# Helical minibinder variants against a metal-dependent transcriptional regulator

The target was a metal-dependent transcriptional regulator from Nitrososphaerota, possibly a single domain of it: MPNIFVSRNLSKVESCYLKRIYTSVFEDGRQITSGDLARIFNVRTSSAIDVLKKLERKRYVKKERYGYVTLTRVGYNVAVELLHAHRVFEVFFVKNLGMSFSEACRAADDVDHIFDREVVARLCVYLKKPERCCHDRIIIHKGCGAKGR

The starting design was a 74-residue minibinder: SEVERLLEELEEEERRLIREGIMPPEMREFFEALFRAIRRAIEEGDTSLALKIARVVRNIFRMMRARARRRRRR

Computed backbone of the complex, before any changes:
């Protein structure tokens, strides 16, 4: 099986959008628009639309009725991997480096999309597969090498 | 090359951090996986990725040292 980099073809900004769509739609059960994303990230609506167009071309994001945005099947799986990496790094930054929750979140945003599965799996093993992140969100360990199968 | 020199410095720094008791030995496998990721990026000609990973590792090591210094001063 090829060793595929987590989020190899995603920028930091694209990764943040995928994670936020995932948490809003699939964890919080809310519907989200390009305008909502612009407010969340404190950018112009045109900037949010441009990012969403890039993600749509990559087939990670799709539009729904009433201007709502969601994830495709592939985009969903990518977001799960991104959040796994993000939340595992967040725990590491808080527990092992003594960062505040907000500092750890920002640092995790910088790194969650650039490492392959082996790197994230080794960190996950070191941390003993934490069940929840520092913000009490569940960490999904699907596809983590430490999981076994 | 710049990234190869940085990798060598990071490998040496890892050994120092372990020797000094700043890095728990259990973390070594994680950082060794990061070093392998840097080497793979170099071998594939992706210098930008190699440097990005290497700089992340350097930043983590600096934070570990800073944390260790704060604990000693307290």
């Amino acid at each position: 099986m090829p060793n595929i980099f987590v989020s190899r073809n995603l920028s930091k900004v694209e990764s943040c959008y995928l994670k936020r769509i995932y948490t809003s739609v699939f964890e919080d059960g809310r519907q989200i628009t390009s305008g909502d994303l612009a407010r969340i990230f404190n950018v112009r609506t045109s900037s949010a639309i441009d990012v969403l167009k890039k993600l749509e071309r990559k087939r990670y994001v799709k539009k729904e009725r009433y201007g709502y945005v969601t994830l495709t099947r592939v985009g969903y799986n990518v977001a799960v991997e991104l959040l796994h990496a993000h939340r595992v790094f967040e725990v590491f930054f808080v527990k092992n480096l003594g960062m505040s929750f907000s500092e750890a979140c920002r640092a995790a945003d910088d790194v969650d999309h650039i490492f392959d599965r082996e790197v994230v799996a080794r960190l996950c093993v070191y941390l003993k597969k934490p069940e929840r992140c520092c913000h009490d969100r569940i960490i999904i360990h699907k596809g983590c090498g430490a999981k076994g199968r | 090359s710049e990234v190869e020199r940085l990798l060598e410095e990071l490998e040496e720094e890892e050994r120092r951090l372990i020797r000094e008791g700043i890095m728990p030995p259990e973390m070594r496998e994680f950082f060794e996986a990061l070093f392998r990721a840097i080497r793979r990026a170099i071998e594939e000609g992706d210098t930008s990725l190699a440097l990005k990973i290497a700089r992340v590792v350097r930043n983590i090591f600096r934070m570990m040292r800073a944390r260790a210094r704060r604990r000693r001063r307290r």

The site was mostly helical. On the target, Phe89, Phe92, Phe93, Leu97, Val111, Val119, Leu123 and Tyr126, along with the loop residues Met99, Ile114 and Phe115, formed a greasy surface flanked by the charges of Asp116, Glu118 and Arg122. The binder lay against it with helices 2 and 3.

All structures and binding outcomes here were computed, and none was observed in an experiment. Each variant was compared with its parent, the best design up to that point.

## The contact faces of helices 2 and 3

The first variant combined E29L and F30Y in helix 2 and was far less likely to bind, by the model. In the parent, Glu29 only grazed target Arg122, while Phe30 sat among target Phe89, Phe92, Val119, Arg122 and Leu123. The variant had no reliable pose. Burying a tyrosine hydroxyl in such oily surroundings may have been costly, though E29L could also have contributed.

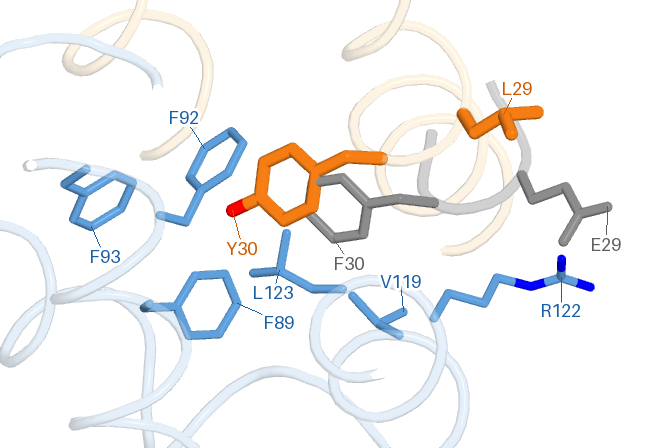
F30Y and E29L near target Phe89, Phe92, Val119, Arg122 and Leu123, with old side chains gray, new ones orange and target residues blue. Here and below, any dashes link polar atoms that lie close in one sampled model; the discussion ignores those that don't recur across predictions.

With M63W and R67W in helix 3, the model judged binding less likely. Binder Trp63 kept the methionine's contacts with target Leu97 and Met99 and also reached Phe93 and Ala107. Binder Trp67 retained the arginine's hydrogen bond to the backbone of target Asn96 but not that to Lys95. Elsewhere, binder Glu29 gained a salt bridge to target Arg122, while binder Phe30 left target Phe92 and binder Arg40 lost its salt bridge to target Asp116. The bulky rings may have shifted the whole binder.

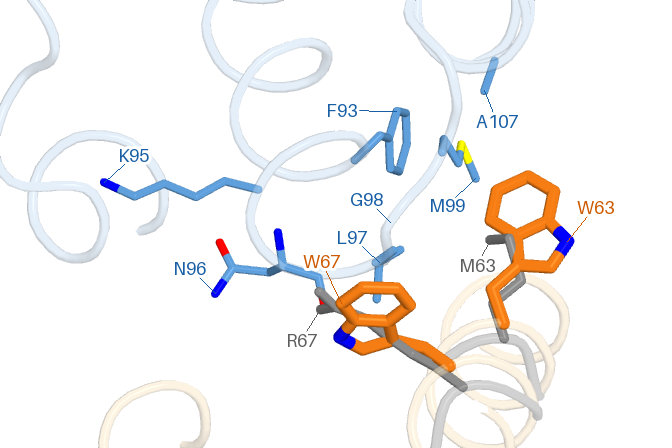
R67W and M63W with target Phe93, Lys95, Asn96, Leu97 and Met99.

R40L with R67E made binding much less likely in the model, which could not place the binder with confidence. Leucine could not replace binder Arg40's salt bridge to target Asp116, and a glutamate side chain could not donate binder Arg67's hydrogen bonds to the target backbone at Lys95 and Asn96. Either loss might have mattered.

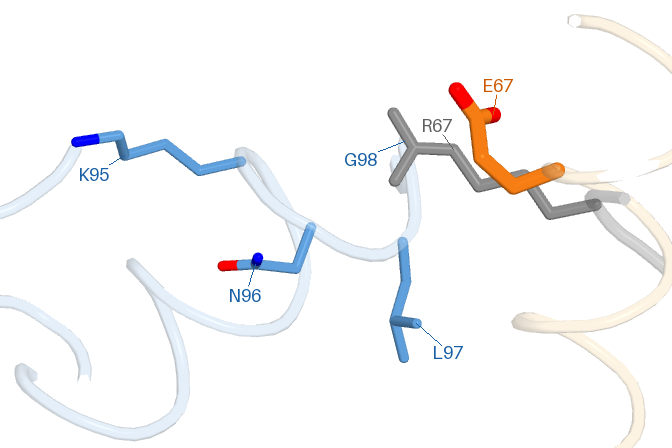
R67E beside target Lys95, Asn96, Leu97 and Gly98.

The variant carrying K52L and V56T was far less likely to bind, as modelled. The parent's Lys52 rested on target Ile114, and its Val56 on target Val111 and Phe115. No dependable complex emerged. Threonine has roughly valine's shape but swaps a methyl for a hydroxyl, which may have suited this nonpolar patch poorly.

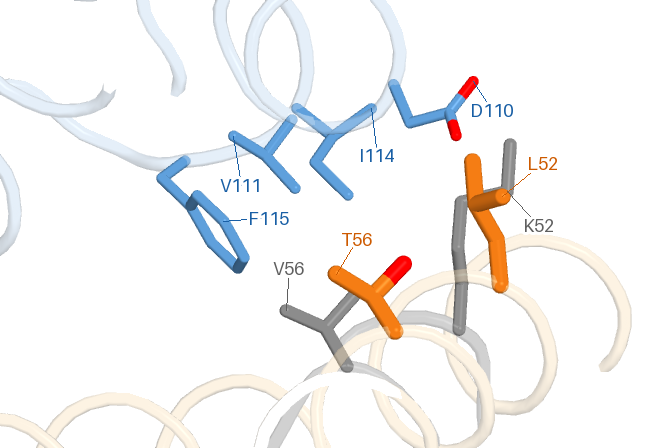
V56T and K52L facing target Asp110, Val111, Ile114 and Phe115.

After E29Y and M64V, the predicted likelihood of binding fell sharply. Both positions were marginal in the parent, where Glu29 brushed target Arg122 and Met64 brushed target Leu97, yet the variant had no settled pose. Such light contacts did not explain so large a drop.

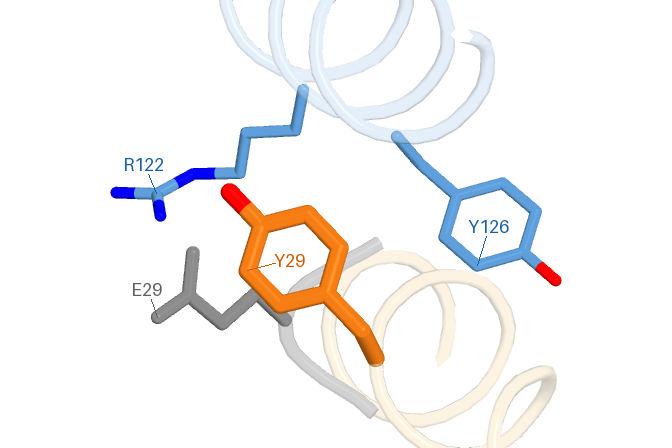
E29Y near target Arg122 and Tyr126.

## Helix 2 near target Glu118, with partners on helix 3

A33W and R36N together left the binder much less likely to bind, by the model. Binder Ala33 had fitted against target Glu118, Val119 and Arg122, and binder Arg36 had formed a salt bridge with that glutamate, despite lying near the like charge of Arg122. The variant could not be placed reliably. Tryptophan may have crowded a close approach, while neutral asparagine gave up the ion pair.

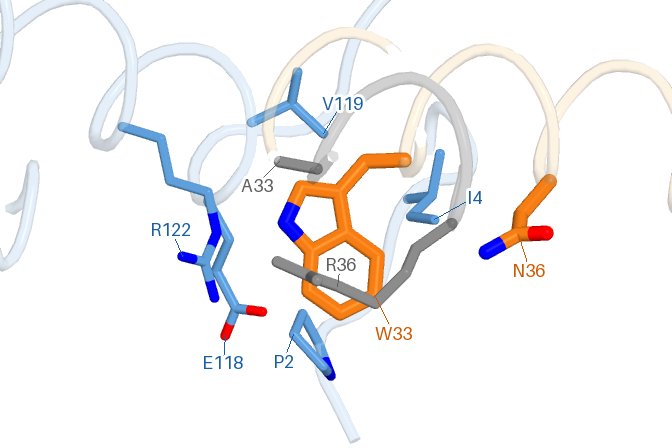
A33W and R36N with target Pro2, Ile4, Glu118, Val119 and Arg122.

For A33Y with E44D, the model also rated binding far less likely. Binder Glu44 had no steady contact with the target, and aspartate preserved its charge. That made the large ring replacing binder Ala33 against target Glu118, Val119 and Arg122 the more plausible cause, although there was no trustworthy pose to inspect.

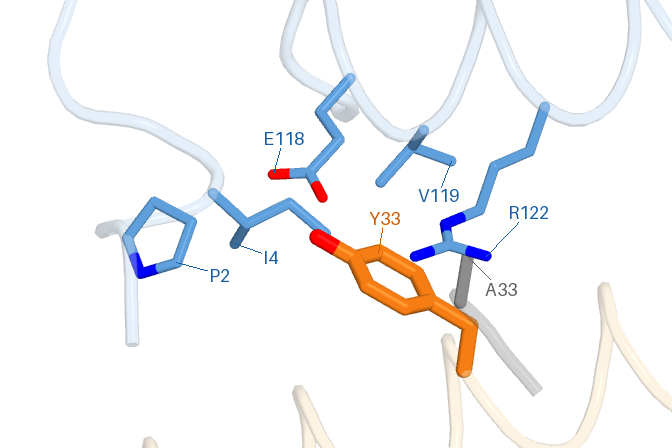
A33Y alongside target Pro2, Ile4, Glu118, Val119 and Arg122.

K52L paired with M63L was predicted to be less likely to bind. Binder Leu52 leaned on target Ile114 just as the lysine had. Binder Leu63 still met target Leu97 but no longer reached Met99, perhaps because leucine is shorter and less flexible than methionine. Whether that lost contact caused the decline remained unclear.

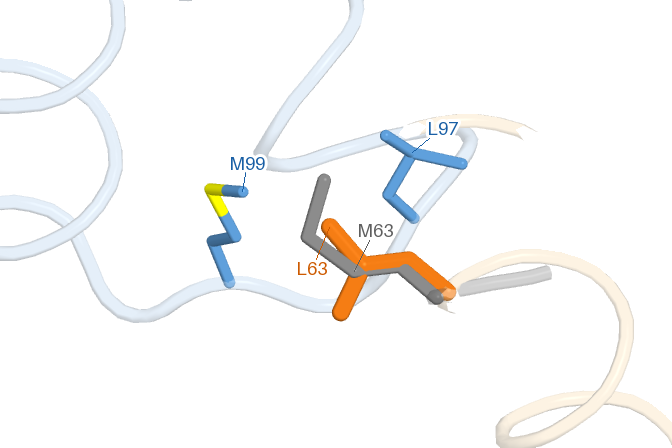
M63L next to target Leu97 and Met99.

Combining A33Y with V56L greatly lowered the modelled likelihood of binding. Both mutations enlarged small binder residues that already touched the target, Ala33 at Glu118, Val119 and Arg122, and Val56 at Val111 and Phe115. No convincing pose was found. Since the other A33Y variant had fared similarly, this one said little about Leu56 itself.

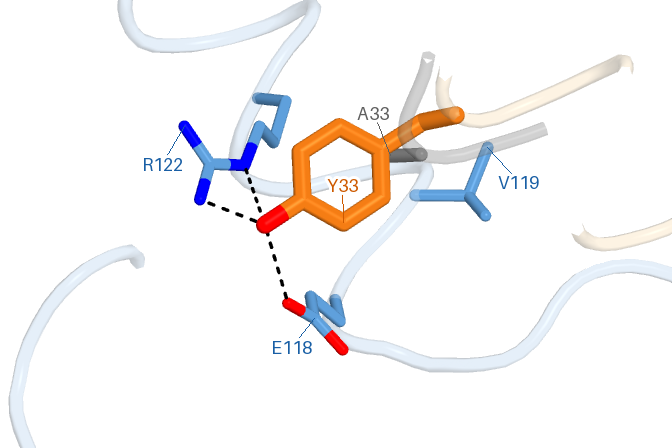
A33Y against target Glu118, Val119 and Arg122.

The model found L34R with A37P far less likely to bind. In the parent, Leu34 lay on target Phe115 and Val119, and Ala37 lightly touched target Asp116 and Val119. The variant had no well-defined pose. Arginine would have brought a charge onto a hydrophobic patch, and proline, lacking a backbone amide hydrogen, could have kinked helix 2.

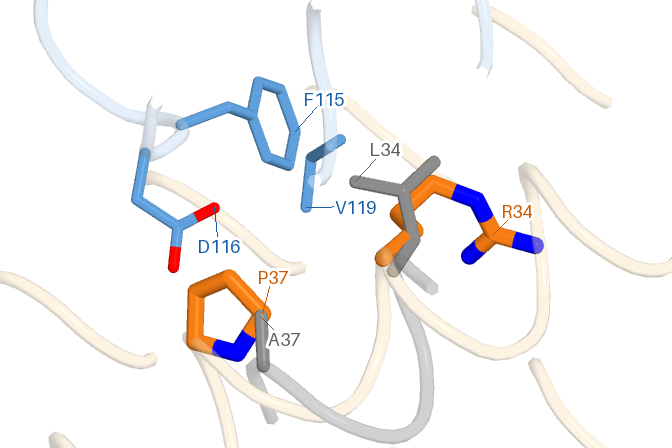
L34R and A37P opposite target Phe115, Asp116 and Val119.

## Positions away from the interface

L10S in helix 1 and T47S in helix 3 gave a variant that was more likely to bind, by the model. Neither position made steady contact with the target before or after, and the contact change that stood out was a loss, between binder Val56 and target Phe115. The contacts did not account for the gain, which may have arisen indirectly through the binder's fold. This variant became the parent.

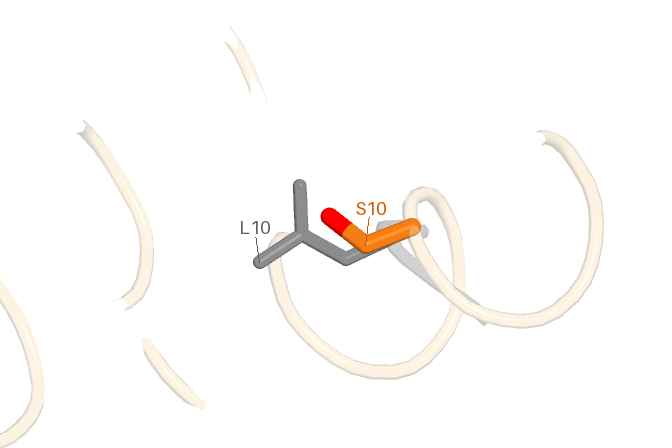
L10S, with no target residue close enough to be drawn.

## The aromatic surface and the target's loops

M27F and R67Y, made on the new parent, left binding far less likely in the prediction. Binder Met27 had rested on target Phe92 and Tyr126, while binder Arg67 had hydrogen-bonded to the target backbone at Lys95 and Asn96. The model offered no firm placement. Rigid rings may have fitted poorly where flexible chains had been, but the two effects could not be separated.

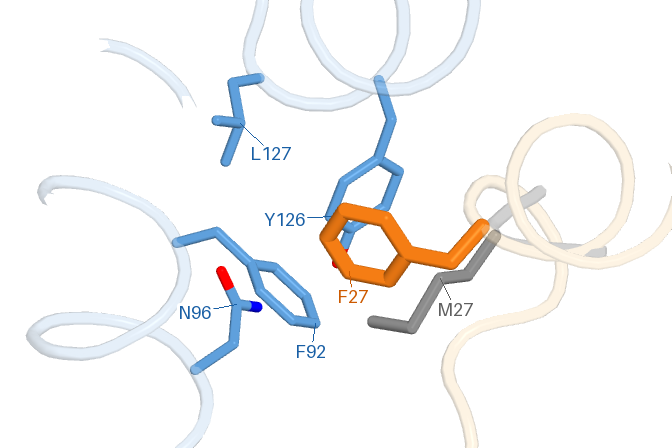
M27F near target Phe92, Asn96, Tyr126 and Leu127, with the variant laid onto the parent's pose.

With I60F and R67S, the binder was much less likely to bind, according to the model. Binder Ile60 had packed against target Phe92 and Leu97, whereas Phe60 met Phe89 and Phe93 instead. Binder Ser67 only skimmed target Asn96 and Leu97, without the arginine's hydrogen bonds. Binder Met64 settled onto target Leu97, but binder Phe30 lost target Phe92. The larger ring at position 60 may have disturbed the neighbouring packing.

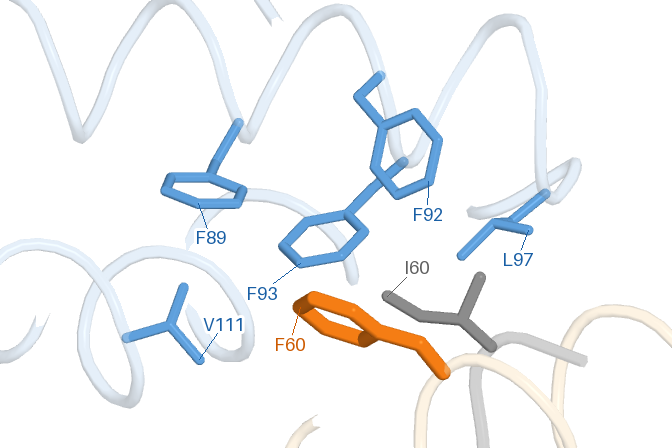
I60F among target Phe89, Phe92, Phe93, Leu97 and Val111.

L34P with I53L cut the predicted likelihood of binding steeply, and no reliable complex was obtained. The parent's Leu34 and Ile53 both touched target Phe115, with Leu34 also covering Val119. I53L was chemically mild. Proline in the middle of helix 2 seemed the stronger suspect, since it could both remove packing and distort the backbone.

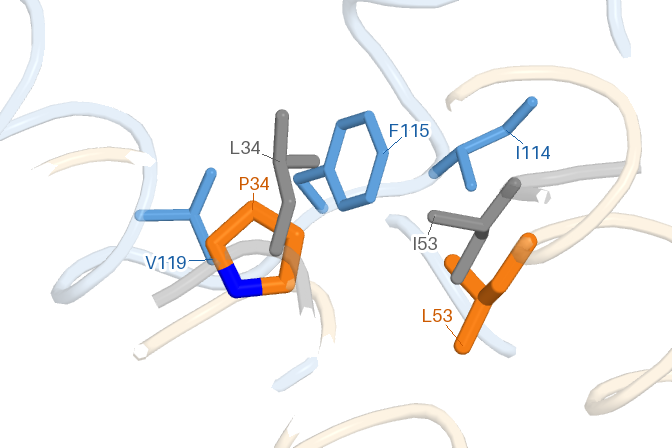
L34P and I53L by target Ile114, Phe115 and Val119.

The variant with M27Y and V56L was far less likely to bind, by the model. In this parent, Met27 contacted target Phe92 and Tyr126, and Val56 contacted target Val111. The variant's pose was too uncertain to read. The result matched the earlier variants with a ring at position 27 or leucine at 56, suggesting limited room, although neither mutation was tested alone.

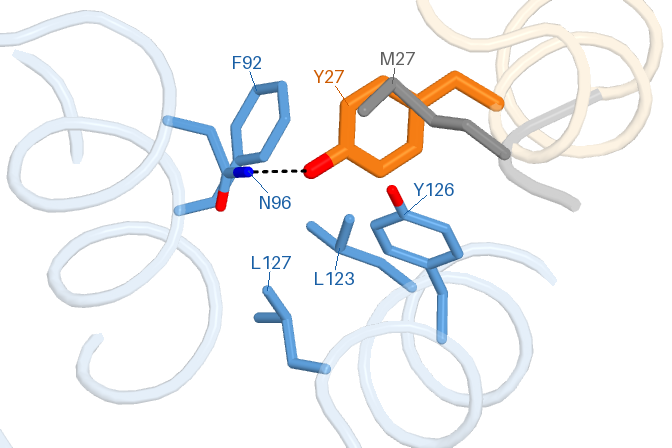
M27Y with target Phe92, Asn96, Leu123, Tyr126 and Leu127.

R40A and K52R made the modelled binder far less likely to bind and left it without a dependable pose. The parent's Arg40 formed salt bridges with both target Asp116 and Glu118, which alanine could not supply. K52R kept a long, positive side chain at the position facing target Ile114. Losing the salt bridges was therefore the more plausible explanation.

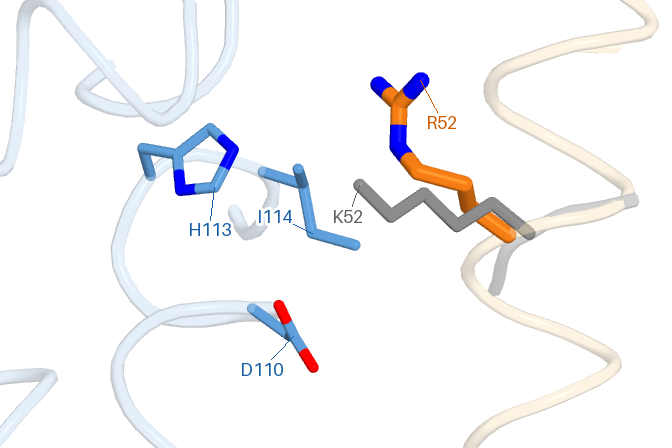
K52R near target Asp110, His113 and Ile114, with the variant laid onto the parent's pose.

I53Q with R67Q was more likely to bind, by the model. Binder Gln53 kept the isoleucine's packing on target Phe115 and added a hydrogen bond to the backbone of target Ile114. Binder Leu49 also came onto Ile114, and binder Val56 regained Phe115. Binder Gln67 merely brushed target Asn96, Leu97 and Gly98, so the arginine's hydrogen bonds were evidently dispensable in this combination. Glutamine may have suited position 53 because its methylenes can lie on a ring while its amide reaches exposed loop backbone, though neither mutation was isolated. Both were carried into the new parent.

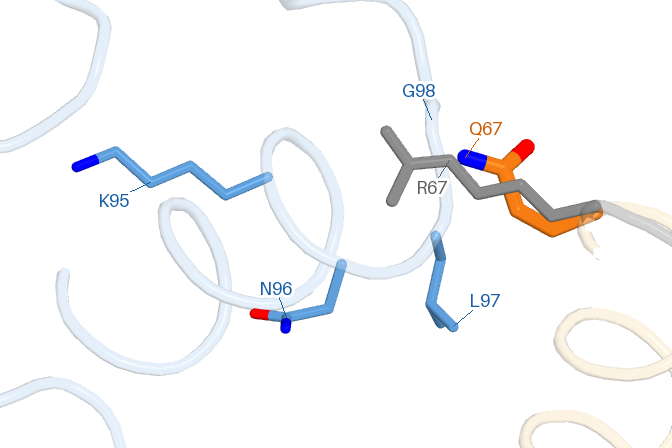
R67Q beside target Lys95, Asn96, Leu97 and Gly98.

After I60L and M63G, the model rated the variant about as likely to bind as its parent. Binder Ile60 had touched target Phe92, Phe93 and Leu97, of which Leu60 kept only Phe93. Binder Gly63 lost target Met99 and scarcely reached Leu97, while binder Pro24 gained contact with target Tyr126. That so much packing could go at no clear cost suggested some tolerance at this end of helix 3. The parent was retained.

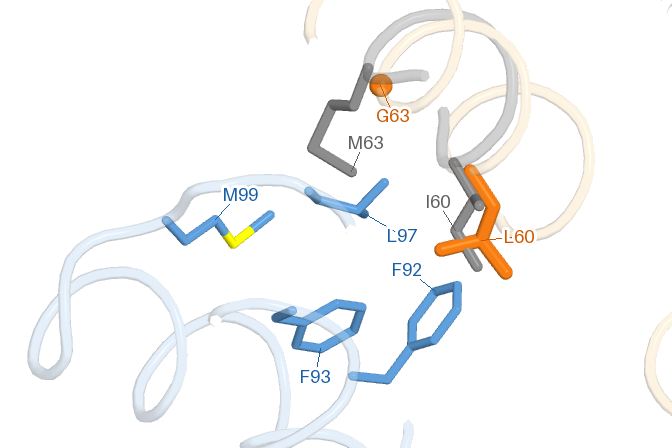
I60L and M63G with target Phe92, Phe93, Leu97 and Met99.

A33W with R40H was much less likely to bind, as computed. Binder Trp33 touched target Glu118, Val119 and Arg122, just as alanine had. Binder His40 made neither of the arginine's salt bridges to target Asp116 and Glu118, and only grazed target Pro2. Binder Ala37 gained target Phe115, but binder Arg36 lost its salt bridge to target Glu118 and binder Phe30 lost target Phe92. The tryptophan may have wedged helix 2 out of position without finding any new partner.

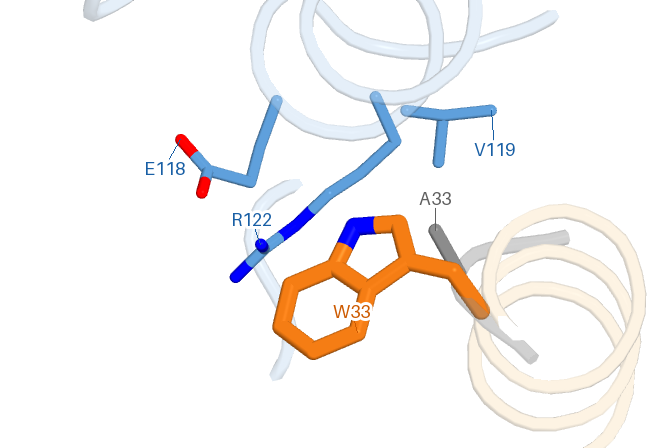
A33W facing target Glu118, Val119 and Arg122.

## The complex as a whole

The best design carried L10S, T47S, I53Q and R67Q. By the model, it was far more likely to bind than the starting design, and its interface was predicted with confidence.

Its sequence was: SEVERLLEESEEEERRLIREGIMPPEMREFFEALFRAIRRAIEEGDSSLALKQARVVRNIFRMMRAQARRRRRR

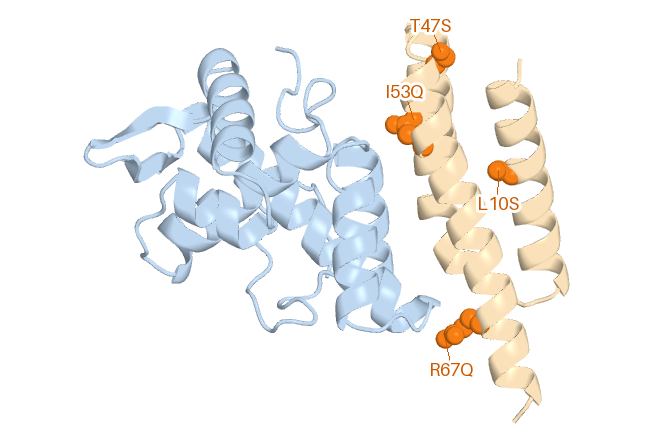
The whole final complex, with the target pale blue, the binder pale orange and the side chains that differ from the start as orange spheres.

## What this target wants from a binder

The predictions favored a closely fitted hydrophobic centre. Binder Phe30 lay among target Phe89, Phe92, Val119, Arg122 and Leu123, flanked by flexible Met27 on target Phe92 and Tyr126 and by Leu34 on target Phe115 and Val119. Small side chains were preferred at binder positions 33 and 56, with alanine against target Glu118, Val119 and Arg122, and valine against target Val111 and Phe115. Binder Ile60 and Met63 extended the packing to target Phe93, Leu97 and Met99, though one variant shed much of it without penalty.

At the rim, the predictions favored complementary charges and polar groups. Binder Arg36 paired with target Glu118, binder Arg40 with target Asp116 and Glu118, and binder Glu29 with target Arg122. Binder Gln53 provided both packing and a backbone hydrogen bond at the target's Ile114–Phe115 loop, supported by binder Leu49. Position 67 did not need to be an arginine.

The model disfavored variants with aromatic rings at binder positions 27, 33 or 60, hydroxyls at 30 or 56, a charge at 34, prolines in helix 2, or replacements for Arg36 or Arg40. Because mutations always came in pairs, these remained inferences about individual positions, best supported where a pattern recurred, as it did for keeping Ala33 small and Arg40 positively charged.